# Fitting a helical minibinder to phosphoheptose isomerase

This site on bacterial phosphoheptose isomerase posed a problem of mixed chemistry. Prolines and leucines offered nonpolar surface, but they lay among arginines and acidic residues, so a binder had to cover the greasy parts while accommodating charges of both signs. No experimental measurements were involved: every structure and binding effect described here was a computational prediction.

Target sequence: MKDVVQGYLRAHLDLIEQLHRHPGPMLDLAARLTRTLSSGGRVFAFGNGGSAADAQHFCAELVGGFRLKNAHRAAVSLVADAAVLTALGNDYGYDEIFAVQLRALAAPGDLALGLTTSGRSPNVLRGLETARELGAQTVCLCGNHTELVGPLADLVLSIPADETSLIQEAHGIVLHLCALLVERAEQERCR

Starting binder: MSFMELAYELFKKALKEGDYELARRIKSAMLNYYFYYAGGDDYDDPRYKLVAKAFKEYSEALRKR

Co-folded model of the target and the binder:
Amino acid sequence: MKDVVQGYLRAHLDLIEQLHRHPGPMLDLAARLTRTLSSGGRVFAFGNGGSAADAQHFCAELVGGFRLKNAHRAAVSLVADAAVLTALGNDYGYDEIFAVQLRALAAPGDLALGLTTSGRSPNVLRGLETARELGAQTVCLCGNHTELVGPLADLVLSIPADETSLIQEAHGIVLHLCALLVERAEQERCR
Amino acid sequence: MSFMELAYELFKKALKEGDYELARRIKSAMLNYYFYYAGGDDYDDPRYKLVAKAFKEYSEALRKR
């Protein structure tokens, strides 16, 4: 029991150390988010399971504010409307549930943020592919495997781990840091 | 020639003929077959390499359209 707890937590210490040593991708993502939002663009976030929860959580941080309350941020999670998800899954197939929403909503100047710990979630890949065809920026947060997402994303933020839970928890850290950095960049611009 | 290799050849033919909808559907079927039907999780498997190659080539072809 104790060894399981300590081993899991040590894996996170190692991941946090790696994020600390290599902040570039997080800074790049924050800059893209800031430019998109300040230019009137929208951020669309999507994923499955725990990554769907992360997408919703991140959009709440952008819309409602993280540490500072601000009403300027247009963020939409594509996992929030059960009627939309079931209708699209039923009518187009589950692989298309994000792509169909993006085709209806996304445009040049927008940013699509796909979260897939495996790097192979078919509906996330289809969403990124569709957003790219529409001229939106594409960003993917994933785990250790980037080969399928690489051609589809302007930025791939890869977590060097194989276990889904560790990857998702690291994604949570990254997304909160991005919310903080976006707030900081907005404050600097308003001074 | 394996089924995945045949699917990849059909994908290339569809792409070369400009049938991007068909190419996309074949590519999607390759992805779904390997990961969902066959239960694949080996990123060194030749079948996965064909999936990755198709995804790259499709993206490149759309940029030139």

The 65-residue binder met the target through its second and third helices and the loop between them. A script chose the mutations, and each candidate was compared with the template, meaning the best design up to that point.

## 1. Arg24Met and Tyr48Phe

Binder Arg24, in helix 2, formed a salt bridge with target Glu96 but also lay against the like-charged Arg126. Binder Tyr48, in helix 3, hydrogen-bonded to target Glu147 and packed against it and Leu148.

The candidate was predicted to bind more tightly and became the template. Met24 still rested on Arg126 and Phe48 on Glu147 and Leu148, although their polar contacts were gone, as was the salt bridge from binder Lys49 to Glu147. Relief of charge repulsion may have outweighed those losses, but neither mutation was tested alone.

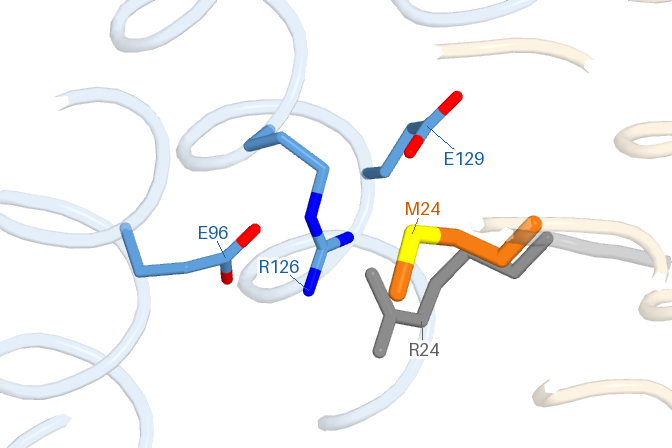
Arg24Met is shown with target Glu96, Arg126 and Glu129, with the old side chain gray, the new one orange and target residues blue. The close-ups each come from a single predicted structure, whose polar contacts are dashed; the discussion ignores those that don't recur across predictions.

## 2. Leu31Gln and Phe55Gln

Binder Leu31, in helix 2, sat on target Pro122, while Phe55, in helix 3, covered target Leu125 and Leu148.

Predicted binding was far weaker, and no reliable pose emerged. Placing amides against this nonpolar patch probably sacrificed hydrophobic burial without supplying hydrogen-bond partners.

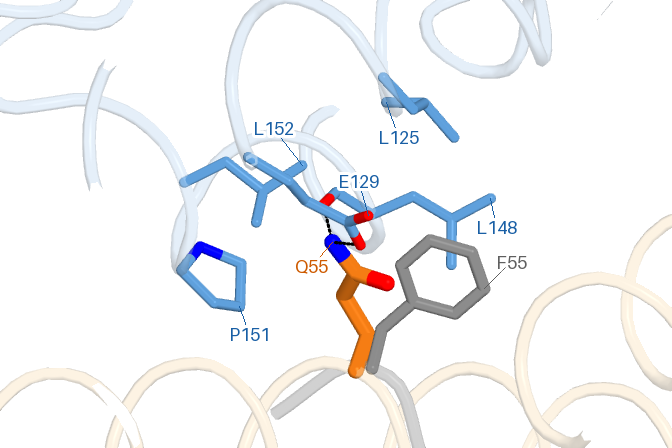
Phe55Gln is shown with target Leu125, Glu129, Leu148, Pro151 and Leu152.

## 3. Tyr43His and Tyr58Ser

The binder's loop residue Tyr43 leaned on target His145. Tyr58, in helix 3, packed against target Glu129 and hydrogen-bonded to Glu133.

Together the mutations were predicted to be deleterious, and the binder could not be placed with confidence. Both shortened a side chain, so lost reach was a plausible cause at either position.

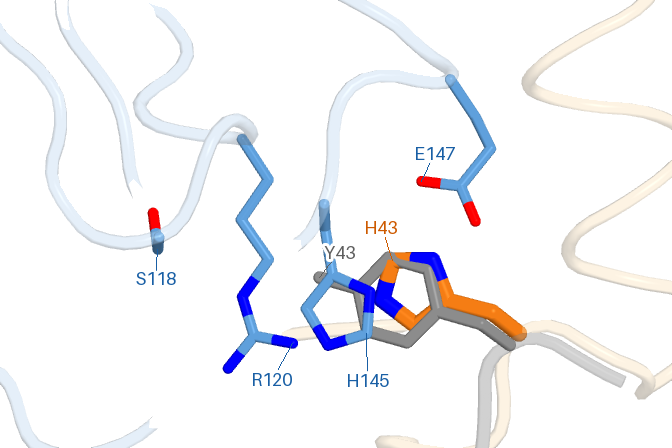
Tyr43His is shown with target Ser118, Arg120, His145 and Glu147.

## 4. Leu31Ile and Ala52Arg

Binder Leu31 contacted target Pro122, and Ala52, in helix 3, only grazed target Glu147 and Leu148.

This candidate was predicted to bind much more weakly, with no trustworthy pose. Arginine might have been too bulky for the space alanine occupied, or the β-branched isoleucine might have fitted the proline poorly.

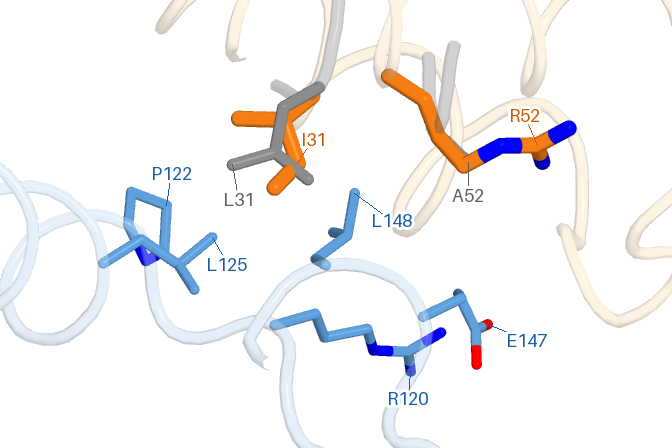
Leu31Ile and Ala52Arg are shown with target Arg120, Pro122, Leu125, Glu147 and Leu148.

## 5. Lys27Trp and Leu31Glu

In the binder's helix 2, Lys27 made a salt bridge with target Glu129, a turn away from Leu31 on target Pro122.

The pair was predicted to be deleterious. The binder shifted, with Trp27 settling on target Pro122, Leu125 and Leu148 and Glu31 forming a salt bridge with Arg120. Binder Asn32 lost its hydrogen bond to target Asp95, and binder Tyr36 left Pro122. The new contacts apparently failed to repay the disruption of the original arrangement.

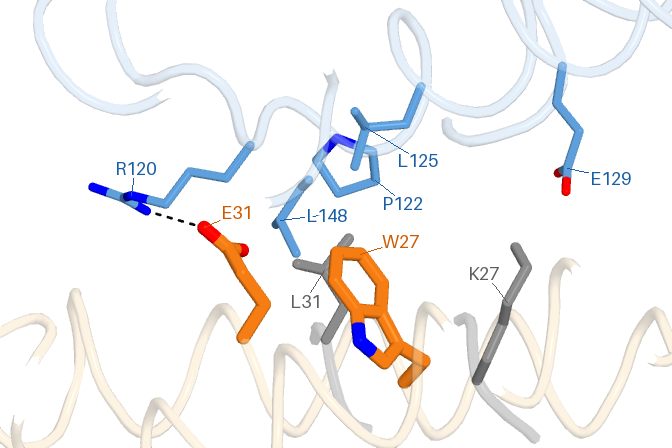
Lys27Trp and Leu31Glu are shown with target Arg120, Pro122, Leu125, Glu129 and Leu148.

## 6. Phe48Leu

The ring of binder Phe48 spanned target Glu147 and Leu148.

With leucine there, the design was predicted to bind more weakly. Leu48 reached only Leu148. Binder Val51 and Ala52 picked up nearby contacts, but Phe55 came off target Leu148 and Ser59 stopped packing on Pro151, suggesting that the larger ring helped seat helix 3.

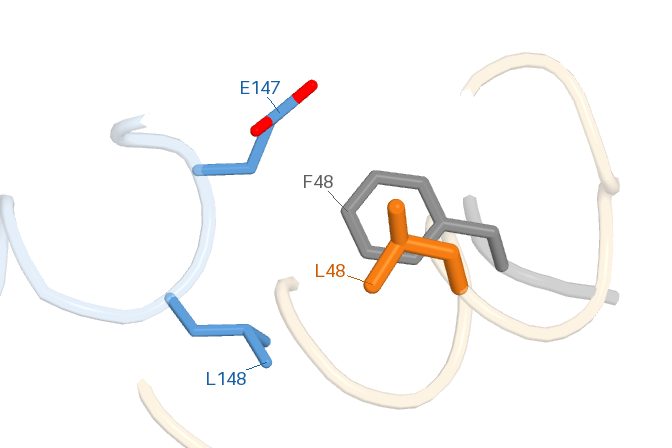
Phe48Leu is shown with target Glu147 and Leu148.

## 7. Phe55Tyr and Ser59Gln

Binder Phe55 lay over target Leu125 and Leu148. One turn along helix 3, Ser59 touched target Pro151 and hydrogen-bonded to its backbone.

The predicted effect was neutral, so the template stayed. Tyr55 kept both leucine contacts, while Gln59 traded the backbone hydrogen bond for one to target Arg132 and packed on Pro151 and Leu152. That backbone bond therefore seemed replaceable.

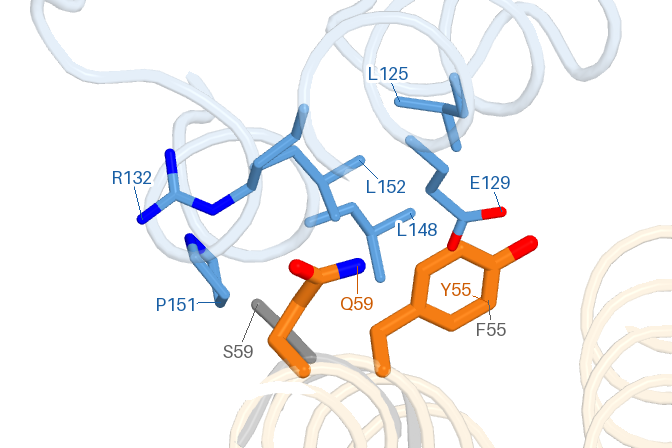
Phe55Tyr and Ser59Gln are shown with target Leu125, Glu129, Arg132, Leu148, Pro151 and Leu152.

## 8. Met24Phe

Binder Met24 rested against target Arg126.

Phenylalanine was predicted to be deleterious. It touched target Glu96 as well as Arg126, and binder Ser28 gained a hydrogen bond to target Asp95, so the contacts gave no clear explanation. A rigid ring may have suited this charged surface less well than flexible methionine.

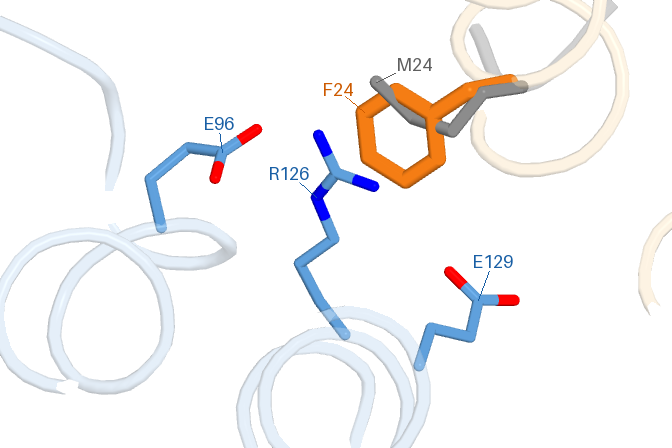
Met24Phe is shown with target Glu96, Arg126 and Glu129.

## 9. Leu31Ala and Tyr43Asp

These mutations replaced the binder side chains that packed on target Pro122 and His145, respectively.

Predicted binding weakened sharply, and the pose was uncertain. Alanine would offer the proline little cover, and aspartate would put a negative charge near target Glu147 in place of a ring. Either could have been responsible.

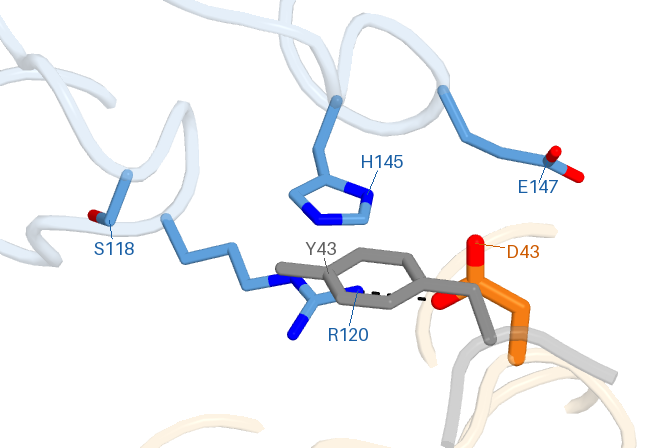
Tyr43Asp is shown with target Ser118, Arg120, His145 and Glu147.

## 10. Phe55Tyr

Here only binder Phe55, the ring over target Leu125 and Leu148, was changed.

The mutation was predicted to be neutral and was not carried forward. Tyrosine packed on the same leucines, which suggested that the ring did the work and the hydroxyl was merely tolerated.

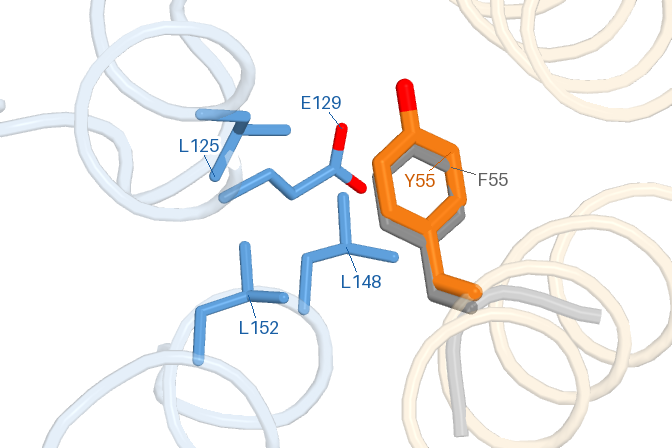
Phe55Tyr is shown with target Leu125, Glu129, Leu148 and Leu152.

## 11. Tyr58Arg

Binder Tyr58 lay against target Glu129 and hydrogen-bonded to Glu133.

This candidate was predicted to bind far more tightly and became the template. Arg58 formed a salt bridge with Glu133, and a long cationic side chain probably complemented this acidic stretch of helix better than a phenol. Elsewhere, binder Tyr43 gained a hydrogen bond to the backbone of target Ser118, Phe55 reached target Leu152, and binder Arg63 no longer sat close to the like-charged target Arg132. Some of the benefit may have come from this resettling.

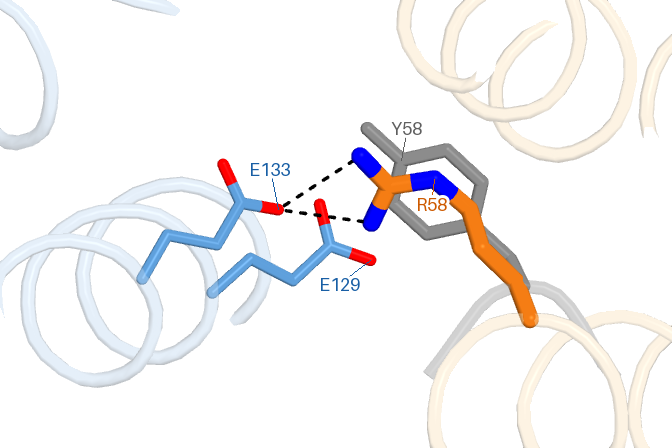
Tyr58Arg is shown with target Glu129 and Glu133.

## 12. Gly40Pro

Gly40, in the binder's loop, just brushed target Arg120.

The proline variant was predicted to bind more weakly. Its backbone hydrogen-bonded to Arg120, and binder Tyr34 and Tyr43 also gained contacts with that arginine. Binder Tyr36, however, lost both its hydrogen bond to the Arg120 backbone and its packing on target Pro122. Proline's restricted backbone may have reshaped the loop at Tyr36's expense.

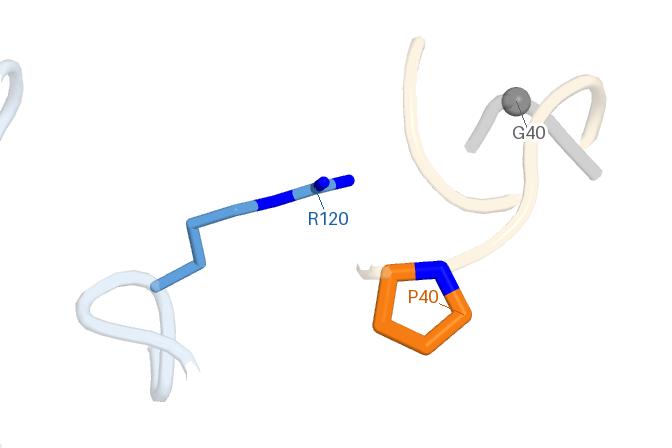
Gly40Pro is shown with target Arg120, with the old binder laid onto the new pose.

## 13. Ser59Ala and Leu62Met

Near the end of the binder's helix 3, Ser59 packed on target Pro151 and hydrogen-bonded to its backbone, while Leu62 touched target Glu133.

The combination was predicted to be beneficial and was adopted as the template. Ala59 kept the packing without the hydrogen bond, Met62 stayed on Glu133, and binder Tyr43 gained packing on target Arg120. Alanine's helix propensity or methionine's flexibility could have helped, but their contributions were not separated.

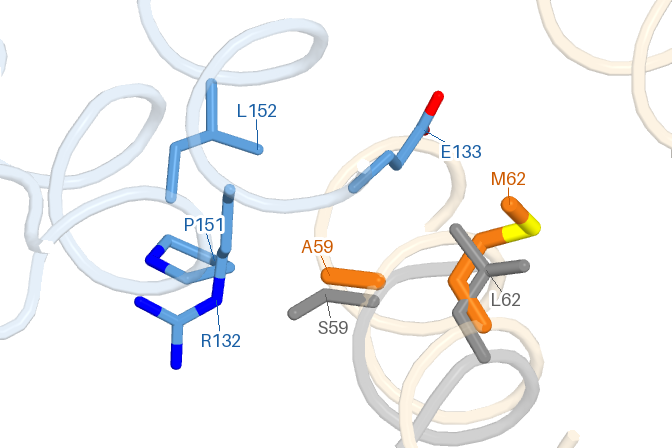
Ser59Ala and Leu62Met are shown with target Arg132, Glu133, Pro151 and Leu152.

## 14. Phe35Glu

Binder Phe35, in helix 2, packed against target Arg120.

Glutamate was predicted to be deleterious. It retained the packing and added a salt bridge to Arg120, while binder Tyr36 came off target Pro122. The ion pair may not have covered the cost of stripping water from the carboxylate.

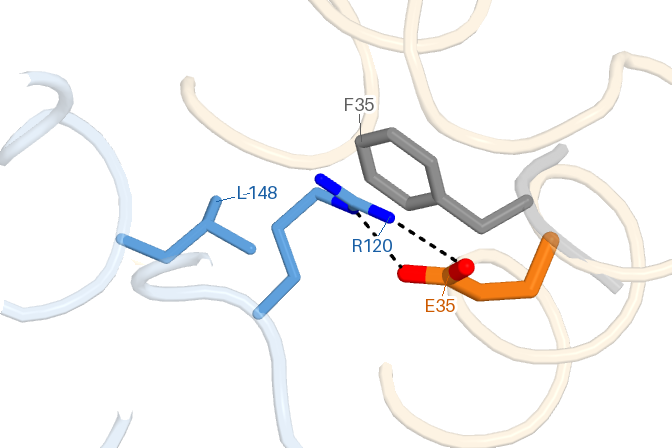
Phe35Glu is shown with target Arg120 and Leu148.

## 15. Phe35Asn

The same binder ring on target Arg120 was next exchanged for a small amide.

Predicted binding was essentially unchanged, and Phe35 was retained. Asn35 hydrogen-bonded to both the side chain and the backbone of Arg120, apparently making up for the ring. Binder Tyr36 again left target Pro122, so that loss alone could not explain the glutamate result.

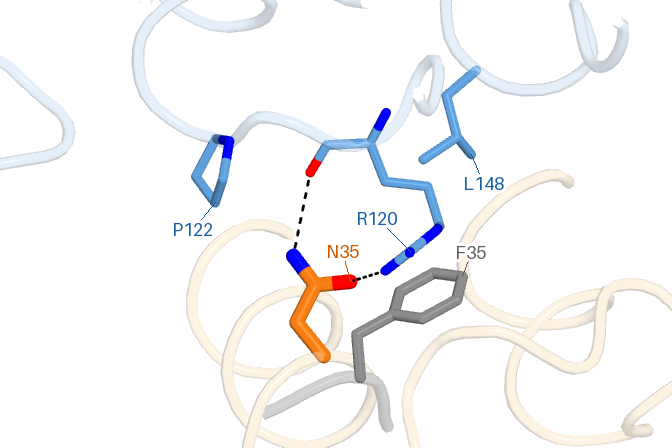
Phe35Asn is shown with target Arg120, Pro122 and Leu148.

## 16. Gly40Pro and Phe55Tyr

In this template, binder Gly40 had no persistent target contact, and Phe55 covered target Leu125, Leu148 and Leu152.

The candidate was predicted to bind much more weakly. Tyr55 kept the leucine contacts and the Pro40 backbone hydrogen-bonded to target Arg120. However, binder Tyr36 left target Pro122, Tyr43 lost its hydrogen bond to Arg120, and binder Arg63 returned to the vicinity of target Arg132. The single mutations on earlier templates made proline the likelier cause, although they did not account for the size of the drop.

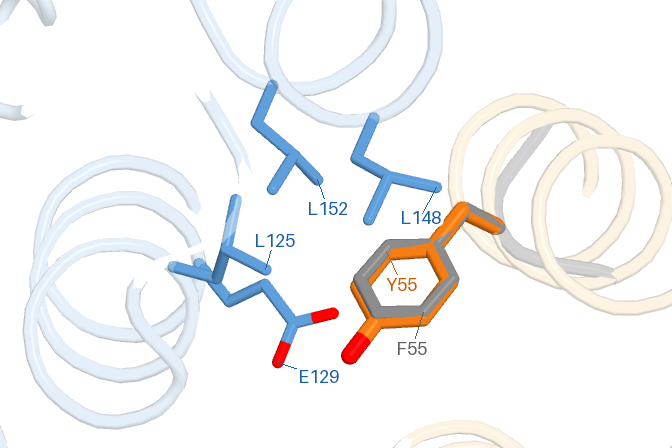
Phe55Tyr is shown with target Leu125, Glu129, Leu148 and Leu152.

## 17. Glu5Gln

Binder Glu5, in helix 1, made no lasting contact with the target.

Removing its charge was predicted to be neutral, and the template was kept. Gln5 likewise stayed clear of the interface, although binder Tyr43 lost its packing on target Arg120.

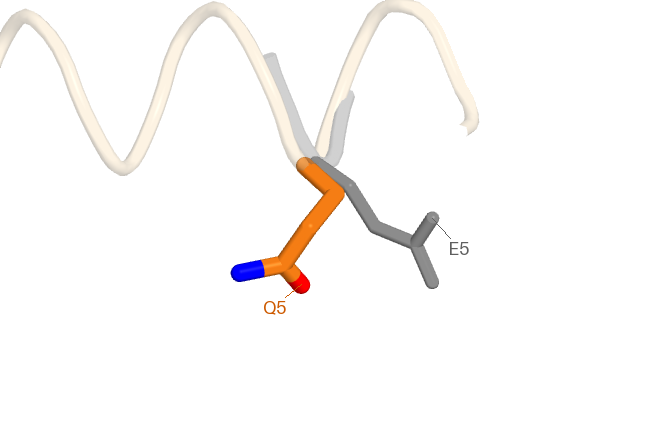
Glu5Gln is shown with no target residue close enough to be drawn.

## 18. Tyr43Asn and Phe55Ala

Binder Tyr43 packed on target Arg120 and His145 and hydrogen-bonded to Arg120 and the Ser118 backbone. Binder Phe55 spanned target Leu125, Leu148 and Leu152.

The pair was predicted to be strongly deleterious. Asn43 hydrogen-bonded to target Arg120, His145 and Glu147, but Ala55 only skimmed Leu148 and Pro151. Polar contacts seemed unable to replace the surface buried by the rings.

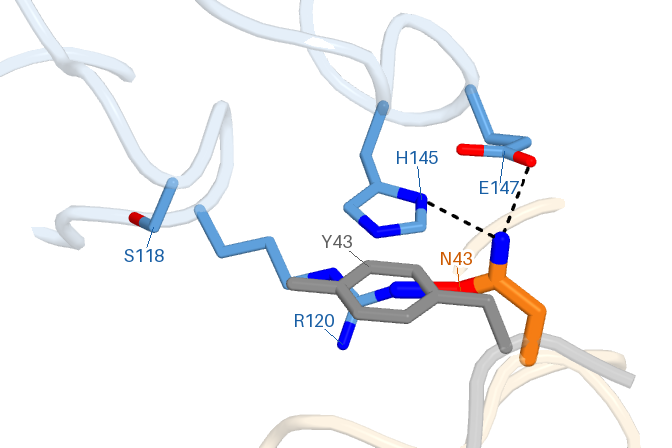
Tyr43Asn is shown with target Ser118, Arg120, His145 and Glu147.

## The resulting design

The best design was candidate 13, carrying Arg24Met, Tyr48Phe, Tyr58Arg, Ser59Ala and Leu62Met. It was predicted to bind far more tightly than the starting binder, and its interface was modelled with confidence.

Final binder: MSFMELAYELFKKALKEGDYELAMRIKSAMLNYYFYYAGGDDYDDPRFKLVAKAFKERAEAMRKR

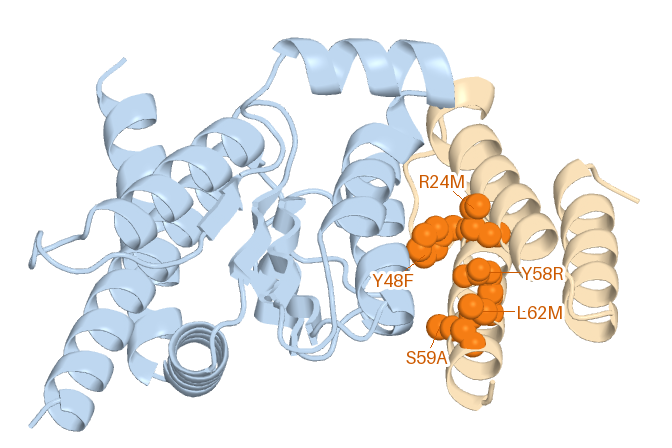
The whole final complex is shown with the target pale blue, the binder pale orange and the side chains that differ from the start as orange spheres.

## What this target wants from a binder

The predictions favored a nonpolar center, with an aromatic ring at binder position 55 over target Leu125, Leu148 and Leu152, phenylalanine over leucine at 48, and leucine at 31 on target Pro122. They also favored keeping binder Tyr43 beside target Ser118, Arg120 and His145. Every candidate that replaced Leu31 or Tyr43, or removed the ring at 55, was predicted to bind more weakly, though each carried a second mutation.

Around that center, the clearest predicted gain came from binder Arg58 opposite target Glu133. The best design also kept binder Lys27 paired with target Glu129 and Asn32 bonded to Asp95. It placed methionine at 24 against target Arg126, and Ala59 and Met62 against target Pro151 and Glu133, choices supported as parts of paired mutations. Binder position 35 accepted either phenylalanine or asparagine against target Arg120.

The predictions disfavored proline at binder position 40, phenylalanine at 24 and glutamate at 35. More generally, they argued against giving up established nonpolar packing merely to gain a hydrogen bond or salt bridge.